# Notebook: a minibinder against FabZ

Target: 3-hydroxyacyl-[acyl-carrier-protein] dehydratase FabZ, from the PVC group.

Target sequence: MRKEIDALLKNFVSDGDAASAELAFPAGFSGFQGHFPEQPVLPGVCQLTLAMVMADRMCGKRMKMGAATNAKFVAMVVPDQPLEIKCTLADGTLSASLTSKGERVGQFKLKVEHA

Starting binder sequence: MNIPDIDYDSGKELVFEYRGFRLYFNEEYPDIYFMFLPEGDKEVLMGIFEIKSKEKAIKLFVKHVDDLFGI

The two are predicted to dock like this:
């Protein structure tokens, strides 16, 4: 799944401590399986996986997730919805914010560790 | 059904636990499985899966967790 998400990222920019990218999940994205057969909605766990893909890019290698905290999933994510993810990385904590057209979608923190 | 309005805590049963994530079933919502991550003294909903088979629901749950951890 990380490779599938990485291939969706557009306009990735990073200064090492902060990064942003744009994406949309196509209807064929594997994360929609079972969520829901006739009304695809991205599960919140896939937002966490997206943030780990951002961490992998920011760090230049595959990173391991340690813990997640302060997770808030505010809005549903549907196929082809335009998204922006913004991340900051400090002391091994990745803070992630996901928006669509300026509206909040999700926000959370992940511990990021070397694999 | 409006996903945010579901009472996920009432009557739920633990189906499987894997790498700190929990999968629940609730009789009030047949064929629906709820994926949670514990956070302190509460849990955060991570996904809801409509799947007729418990075994397939567990397999899908494990796949999401493995993908998240990069396995």
């Amino acid at each position: 799944m990380r490779k599938e998400i990485d291939a969706l990222l557009k306009n990735f920019v990073s200064d090492g401590d902060a990064a942003s990218a744009e994406l949309a999940f196509p209807a064929g994205f594997s994360g929609f399986q079972g969520h829901f057969p006739e009304q695809p909605v991205l599960p919140g766990v896939c937002q966490l996986t997206l943030a780990m893909v951002m961490a992998d890019r920011m760090c230049g290698k595959r990173m391991k997730m340690g813990a997640a905290t302060n997770a808030k999933f505010v809005a549903m994510v549907v196929p082809d919805q335009p998204l922006e993810i913004k991340c900051t990385l400090a002391d091994g904590t990745l803070s992630a914010s996901l928006t669509s057209k300026g509206e909040r979608v999700g926000q959370f923190k992940l511990k990021v560790e070397h694999a | 059904m409006n996903i945010p309005d579901i009472d996920y805590d009432s009557g739920k049963e633990l189906v499987f636990e894997y790498r700190g994530f929990r999968l629940y079933f609730n009789e009030e919502y047949p064929d629906i499985y709820f994926m949670f991550l514990p956070e302190g003294d509460k849990e955060v909903l991570m996904g809801i899966f409509e799947i007729k088979s418990k075994e397939k629901a567990i397999k899908l749950f494990v796949k999401h967790v493995d993908d998240l951890f990069g396995i």

Every structure and every binding effect below is computed; none has been measured.

## 1. Candidate p.Glu39Ser, p.His64Leu

According to the structural model, p.Glu39Ser with p.His64Leu leaves binding to the target essentially unaffected, and the incumbent stays. On the binder's third strand, Glu39 lies against target Thr69, and its side chain hydrogen-bonds to the backbone of target Asn70. Ser39 only grazes both residues. On the helix, Leu64 keeps the contact His64 made with target Val45. The serine is probably too short to replace the glutamate's contacts, yet their loss costs little here.

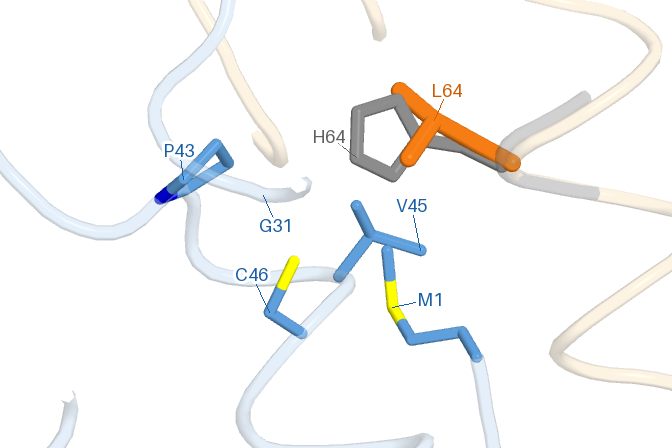
Close-up of p.His64Leu, with the old side chain gray, the new one orange and target residues Met1, Gly31, Pro43, Val45 and Cys46 blue. Dashes in these pictures mark polar contacts in a single prediction; some don't hold up in repeat predictions, and the text doesn't count them.

## 2. Candidate p.Leu37Lys, p.Asp67Trp

The pair p.Leu37Lys and p.Asp67Trp leaves the binder's predicted hold on the target much looser than the incumbent's, so neither is kept. Leu37, on the third strand, sits against target Ala68. Asp67, on the helix, touches target Met1, and its backbone hydrogen-bonds to target Arg2. With both substitutions the model gives no reliable placement, so no new contacts can be read. A charged lysine facing a small nonpolar alanine is a plausible problem, but the bulky tryptophan may matter as much.

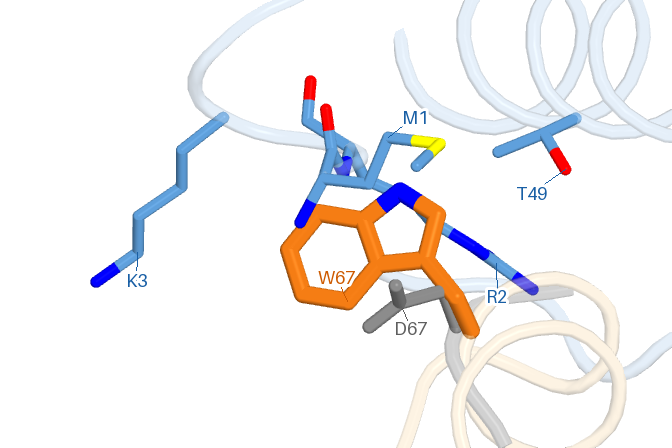
Close-up of p.Asp67Trp laid onto the earlier design's pose, with target residues Met1, Arg2, Lys3 and Thr49.

## 3. Candidate p.Leu68Arg, p.Phe69Pro

It would seem that p.Leu68Arg together with p.Phe69Pro leaves predicted affinity for the target far lower, and the incumbent stands. Both positions are on the helix. Leu68 nestles among target Leu48, Thr49 and Met65, while its backbone hydrogen-bonds to target Arg2; Phe69 leans on target Met65. The modelled complex loses any dependable arrangement. Arginine brings charge into a largely nonpolar contact and proline tends to disrupt helices, so either could be responsible.

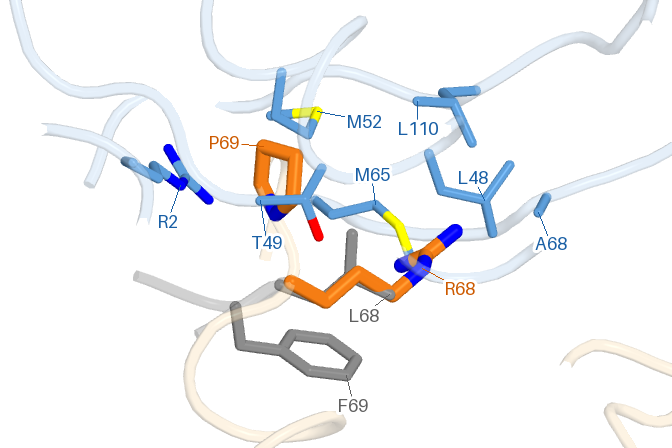
Close-up of p.Leu68Arg and p.Phe69Pro laid onto the earlier design's pose, with target residues Arg2, Leu48, Thr49, Met52, Met65, Ala68 and Leu110.

## 4. Candidate p.Glu50His

In the p.Glu50His variant, the predicted bond with the target is far stronger than in the incumbent, and His50 is carried forward. Position 50 is on the fourth strand. Glutamate and histidine alike pair backbone to backbone with target Gly34 and touch target Phe36 and Pro37. Nearby, binder Ile51 gains a contact with Gly34, while Ile48 and Phe49 lose theirs with target His35. The contact list alone does not explain so large a gain; the histidine's aromatic ring beside Phe36 is a likely contributor.

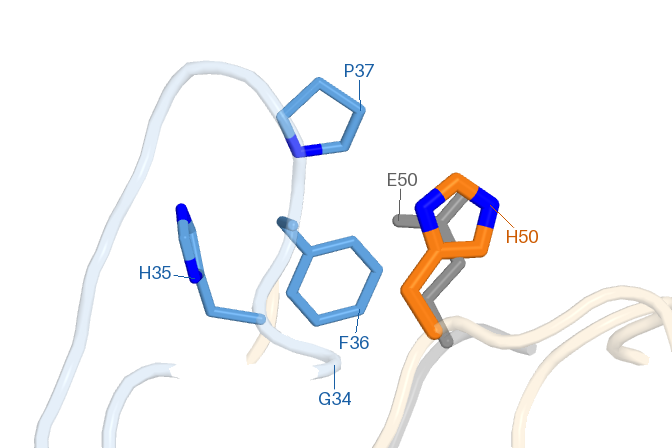
Close-up of p.Glu50His, with target residues Gly34, His35, Phe36 and Pro37.

## 5. Candidate p.Phe69Lys

Due to p.Phe69Lys, the predicted interaction is undermined, and Phe69 stays in the incumbent. On the helix, Phe69 rests against target Met65. Lys69 gives up that contact but pairs backbone to backbone with Met65, and its side chain hydrogen-bonds to the backbone of target Gly66. Binder Leu68 also reaches target Val45, whereas Gly70 drops its backbone hydrogen bond to target Arg62. The new polar contacts apparently do not repay the lost nonpolar one in this setting.

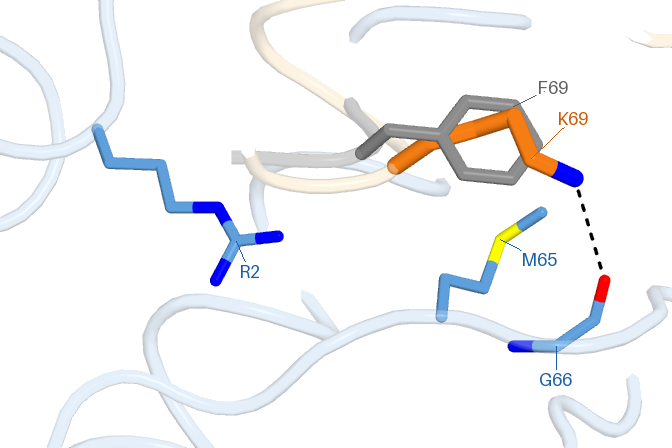
Close-up of p.Phe69Lys, with target residues Arg2, Met65 and Gly66.

## 6. Candidate p.His50Gln

Record for p.His50Gln. Predicted outcome: loss of affinity; His50 is retained. On the fourth strand, Gln50 preserves the backbone pairing with target Gly34 and the contact with target Pro37, but no longer touches target Phe36. Ile48 and Phe49 regain their contacts with target His35, while Ile32 parts from Phe36 and Val44 from target Ala71 and Phe73. Glutamine is polar but not aromatic, which may be why it suits a neighbor like Phe36 less well.

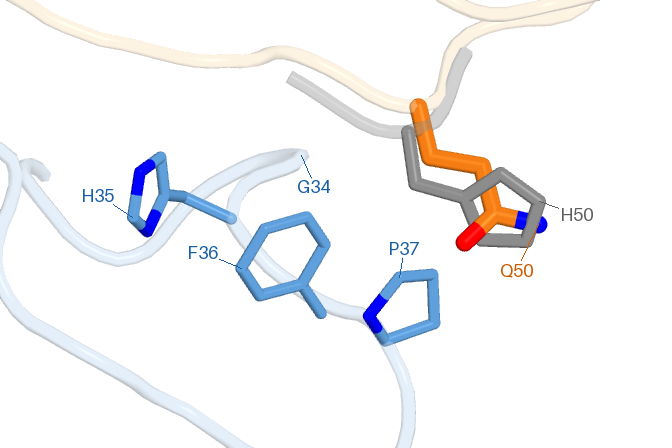
Close-up of p.His50Gln, with target residues Gly34, His35, Phe36 and Pro37.

## 7. Candidate p.Glu39Ile, p.Met46Leu, p.Phe69Lys

According to the structural model, the combination of p.Glu39Ile, p.Met46Leu and p.Phe69Lys increases binding to the target, and all three substitutions join the incumbent. On the third strand, Ile39 trades the glutamate's side-chain hydrogen bond for contacts with target Ala68, Thr69 and Asn70. On the fourth, Leu46 keeps methionine's contacts with target Val45, Leu48 and Phe73 and its backbone pairing with Gly44 and Val45. Helix residue Lys69 now both touches Met65 and hydrogen-bonds through its side chain to the backbones of Met65 and Gly66. Lysine alone was predicted to weaken binding, so its partners probably matter, perhaps through isoleucine's nonpolar surface; their shares are not separated.

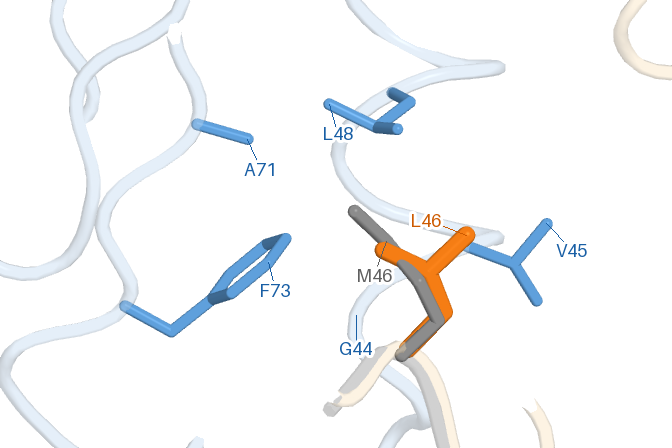
Close-up of p.Met46Leu, with target residues Gly44, Val45, Leu48, Ala71 and Phe73.

## 8. Candidate p.Ile39Phe, p.Leu68Lys

Together, p.Ile39Phe and p.Leu68Lys leave the predicted hold of the binder on the target far looser, and the incumbent keeps Ile39 and Leu68. Ile39 covers target Ala68, Thr69 and Asn70 from the third strand; Leu68, on the helix, lies among target Val45, Leu48, Thr49 and Met65. No trustworthy position emerges for either replacement. A charged lysine among mostly nonpolar neighbors is a likely cause, though the larger phenylalanine cannot be cleared.

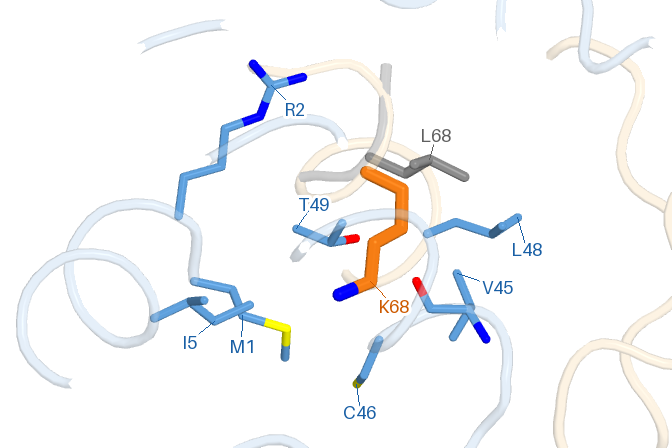
Close-up of p.Leu68Lys laid onto the earlier design's pose, with target residues Met1, Arg2, Ile5, Val45, Cys46, Leu48 and Thr49.

## 9. Candidate p.Gly11Pro, p.Ile39Glu, p.His50Arg

It would seem that p.Gly11Pro, p.Ile39Glu and p.His50Arg together leave predicted affinity for the target lower, so none is adopted. Loop residue 11 has no steady target contact in either form. Glu39 recovers its side-chain hydrogen bond to the backbone of target Asn70 but leaves Ala68. Arg50 retains the Gly34 pairing and the Phe36 contact, and adds a salt bridge with target Glu38. Ile3, Pro4 and Phe49 gain contacts too, so the list does not explain the drop; losing nonpolar cover at Ala68 may contribute.

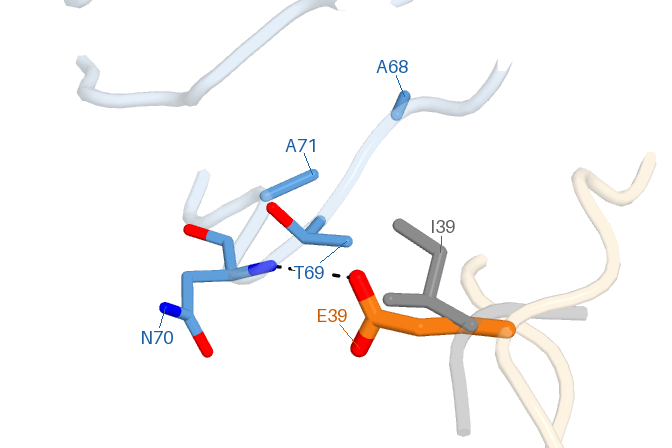
Close-up of p.Ile39Glu, with target residues Ala68, Thr69, Asn70 and Ala71.

## 10. Candidate p.Pro4Lys, p.Asn26Ser

In the variant with p.Pro4Lys and p.Asn26Ser, the predicted bond with the target is stronger than in the incumbent, and both substitutions are carried forward. Pro4, in the binder's first loop, has no steady contact in the incumbent; Lys4 rests against target Met76. Nearby, Ile3 adds contacts with target Val41 and Met76, and Ile6 meets target Phe36. Residue 26, on the second strand, touches nothing on the target before or after. Lysine's long, flexible side chain may help it reach Met76, but the serine's share remains untested.

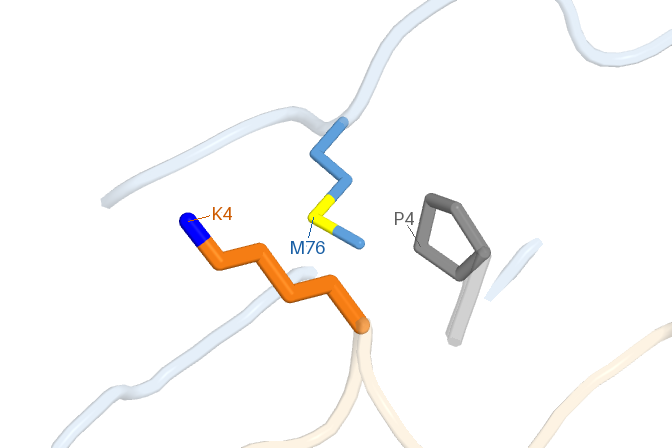
Close-up of p.Pro4Lys, the old binder laid onto the new pose, with target residue Met76.

## 11. Candidate p.Ile3Met, p.Leu37Met, p.Leu68Lys

Due to p.Ile3Met, p.Leu37Met and p.Leu68Lys together, the predicted interaction is severely undermined, and the incumbent is unchanged. Ile3 sits in the first loop against target Phe36, Val41 and Met76, Leu37 brushes target Ala68 from the third strand, and Leu68 occupies its largely nonpolar site on the helix. The variant yields no dependable complex. Both methionines remain nonpolar, so lysine's charge at position 68 is the likelier culprit, though this combination does not isolate it.

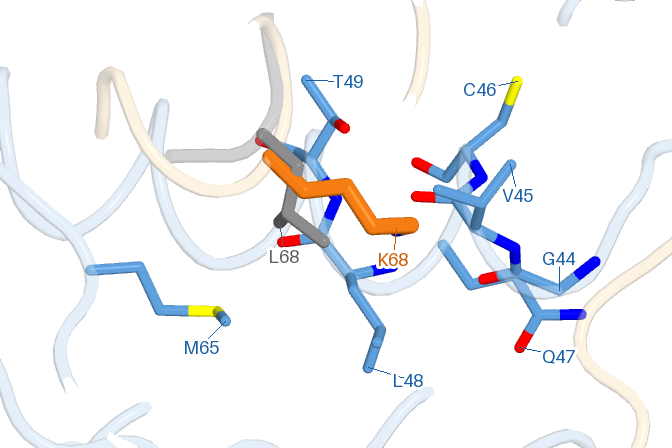
Close-up of p.Leu68Lys laid onto the earlier design's pose, with target residues Gly44, Val45, Cys46, Gln47, Leu48, Thr49 and Met65.

## 12. Candidate p.Phe49Tyr, p.Asp67Asn, p.Ile71Val

Record for p.Phe49Tyr, p.Asp67Asn and p.Ile71Val. Predicted outcome: large loss of affinity; all three are dropped. Phe49, on the fourth strand, touches target His35 and Pro43, whereas Tyr49 makes only faint contact with Gly34 and Val45. Asn67 keeps aspartate's contacts with Met1 and Arg2. At the chain's end, Ile71 hydrogen-bonds through its backbone to target Arg62, which Val71 merely grazes. Ile48, His64 and Lys69 each lose a contact as well. Tyrosine's added polar hydroxyl may fit poorly at position 49, but the three effects are not separated.

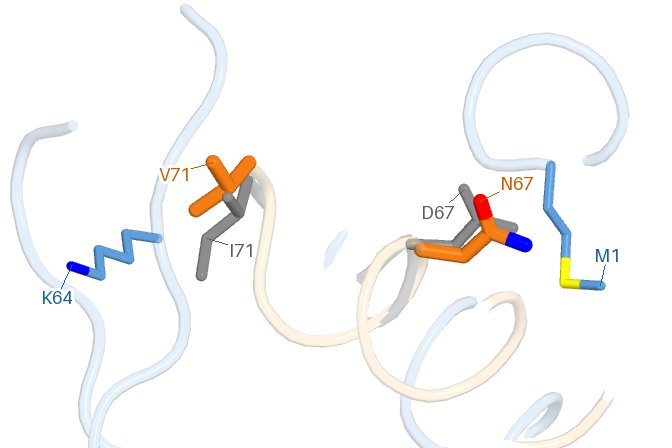
Close-up of p.Asp67Asn and p.Ile71Val, with target residues Met1 and Lys64.

## 13. Candidate p.Phe21Leu

According to the structural model, p.Phe21Leu leaves binding to the target essentially unaffected, and the incumbent keeps Phe21. This second-strand residue makes only slight contact with target Met65, and the smaller leucine makes none. Elsewhere, Ile39 gains Ala71, Leu68 loses Thr49, and Lys69 loses its side-chain hydrogen bonds to the backbones of Met65 and Gly66. The contacts do not show why those losses cost so little.

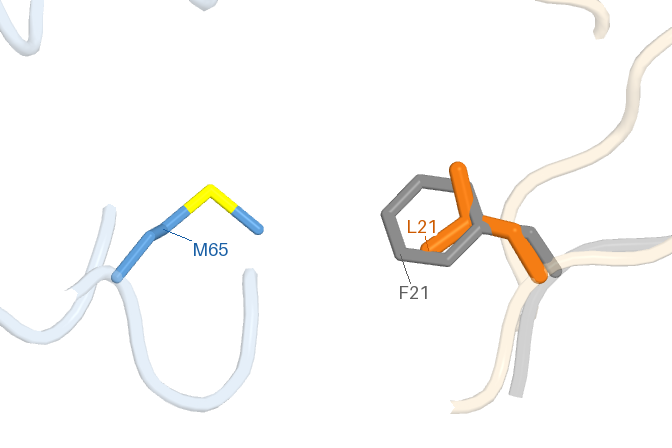
Close-up of p.Phe21Leu, with target residue Met65.

## 14. Candidate p.Asp67Ala

The substitution p.Asp67Ala leaves the binder's predicted hold on the target about as it was, and it is not adopted. On the helix, Ala67 still touches target Met1 and keeps the backbone hydrogen bond to target Arg2. Val44 loses Ala71 and Leu68 loses Thr49. Since the bond to Arg2 comes from the binder's backbone, the aspartate's charge is probably not essential.

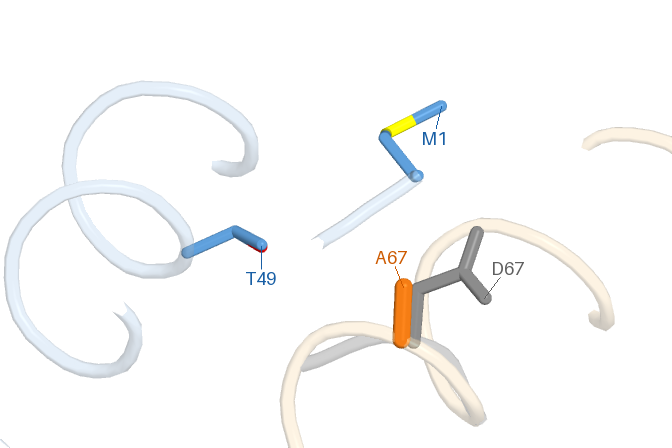
Close-up of p.Asp67Ala, with target residues Met1 and Thr49.

## 15. Candidate p.Lys54Gln, p.Asp67Ala

It would seem that p.Lys54Gln with p.Asp67Ala leaves predicted affinity for the target roughly where it was; the incumbent stays. Helix residue 54 has no steady target contact as lysine or glutamine, so the loss of its charge plausibly matters little. Ala67 keeps the backbone hydrogen bond to Arg2 but not the contact with Met1. The Val44–Ala71 and Leu68–Thr49 contacts are lost again.

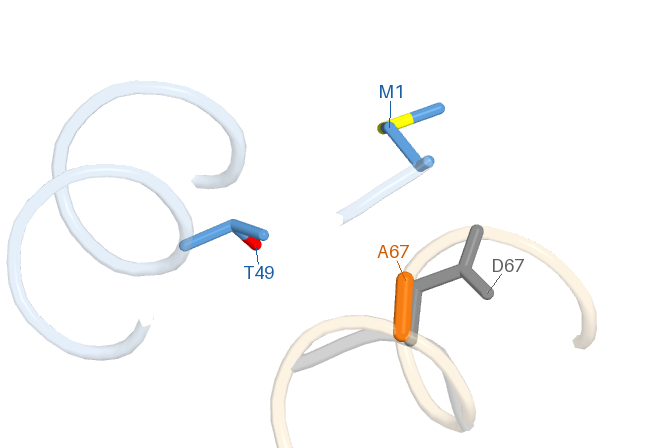
Close-up of p.Asp67Ala in this candidate, with target residues Met1 and Thr49.

## 16. Candidate p.Leu45Asn, p.Lys54Gln, p.Asp67Ala

In the variant with p.Leu45Asn, p.Lys54Gln and p.Asp67Ala, the predicted bond with the target is about as strong as in the incumbent, which is retained. On the fourth strand, residue 45 grazes target Phe73 as leucine or asparagine, so its polarity seems to matter little there. Gln54 remains clear of the target, and Ala67 keeps both Met1 and Arg2.

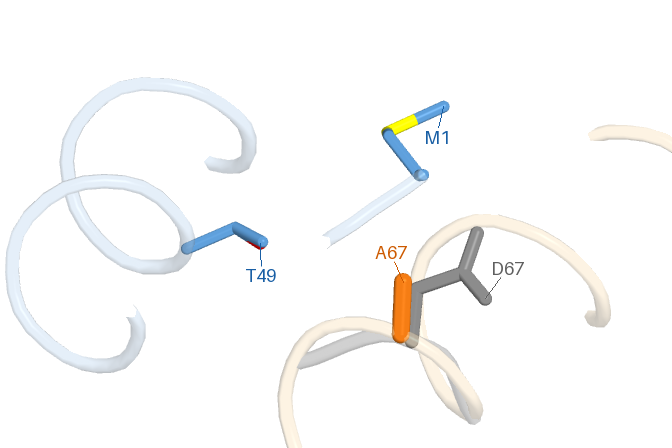
Close-up of p.Asp67Ala in this candidate, with target residues Met1 and Thr49.

## The design that stands

The overall best is the tenth candidate, predicted to bind far better than the start. It carries p.Pro4Lys, p.Asn26Ser, p.Glu39Ile, p.Met46Leu, p.Glu50His and p.Phe69Lys.

Final binder sequence: MNIKDIDYDSGKELVFEYRGFRLYFSEEYPDIYFMFLPIGDKEVLLGIFHIKSKEKAIKLFVKHVDDLKGI

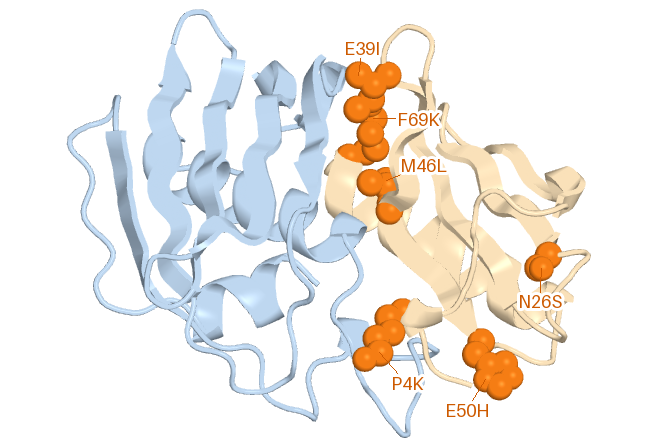
The whole final complex, with the target pale blue, the binder pale orange and the side chains that differ from the start shown as orange spheres.

## What this target wants from a binder

The clearest lesson is at binder position 50, beside target Gly34 and Phe36. The predictions favor histidine there: it beats glutamate and glutamine in single substitutions, and arginine also falls short, though in company.

Position 68 faces target Val45, Leu48, Thr49 and Met65, and appears to need a nonpolar side chain such as leucine. Every candidate with arginine or lysine there fares far worse, although always alongside other changes. Leucine at 46 suits the neighboring nonpolar patch of Val45, Leu48 and Phe73.

At position 39, near Ala68, Thr69 and Asn70, isoleucine belongs to a favored combination, while phenylalanine and a return to glutamate appear only in weaker ones. Lysine at 69 depends on context: it is unfavorable alone but part of a gain with Ile39 and Leu46. In the first loop, Ile3 and Lys4 cover Phe36, Val41 and Met76, with lysine's benefit not separated from that of Ser26.

It is prudent to keep Leu37 and Phe49, whose replacements occur only in much weaker combinations. Position 67 tolerates alanine, and positions 21, 45 and 54 also look permissive. Above all, the predictions advise against placing charge in the nonpolar site around position 68.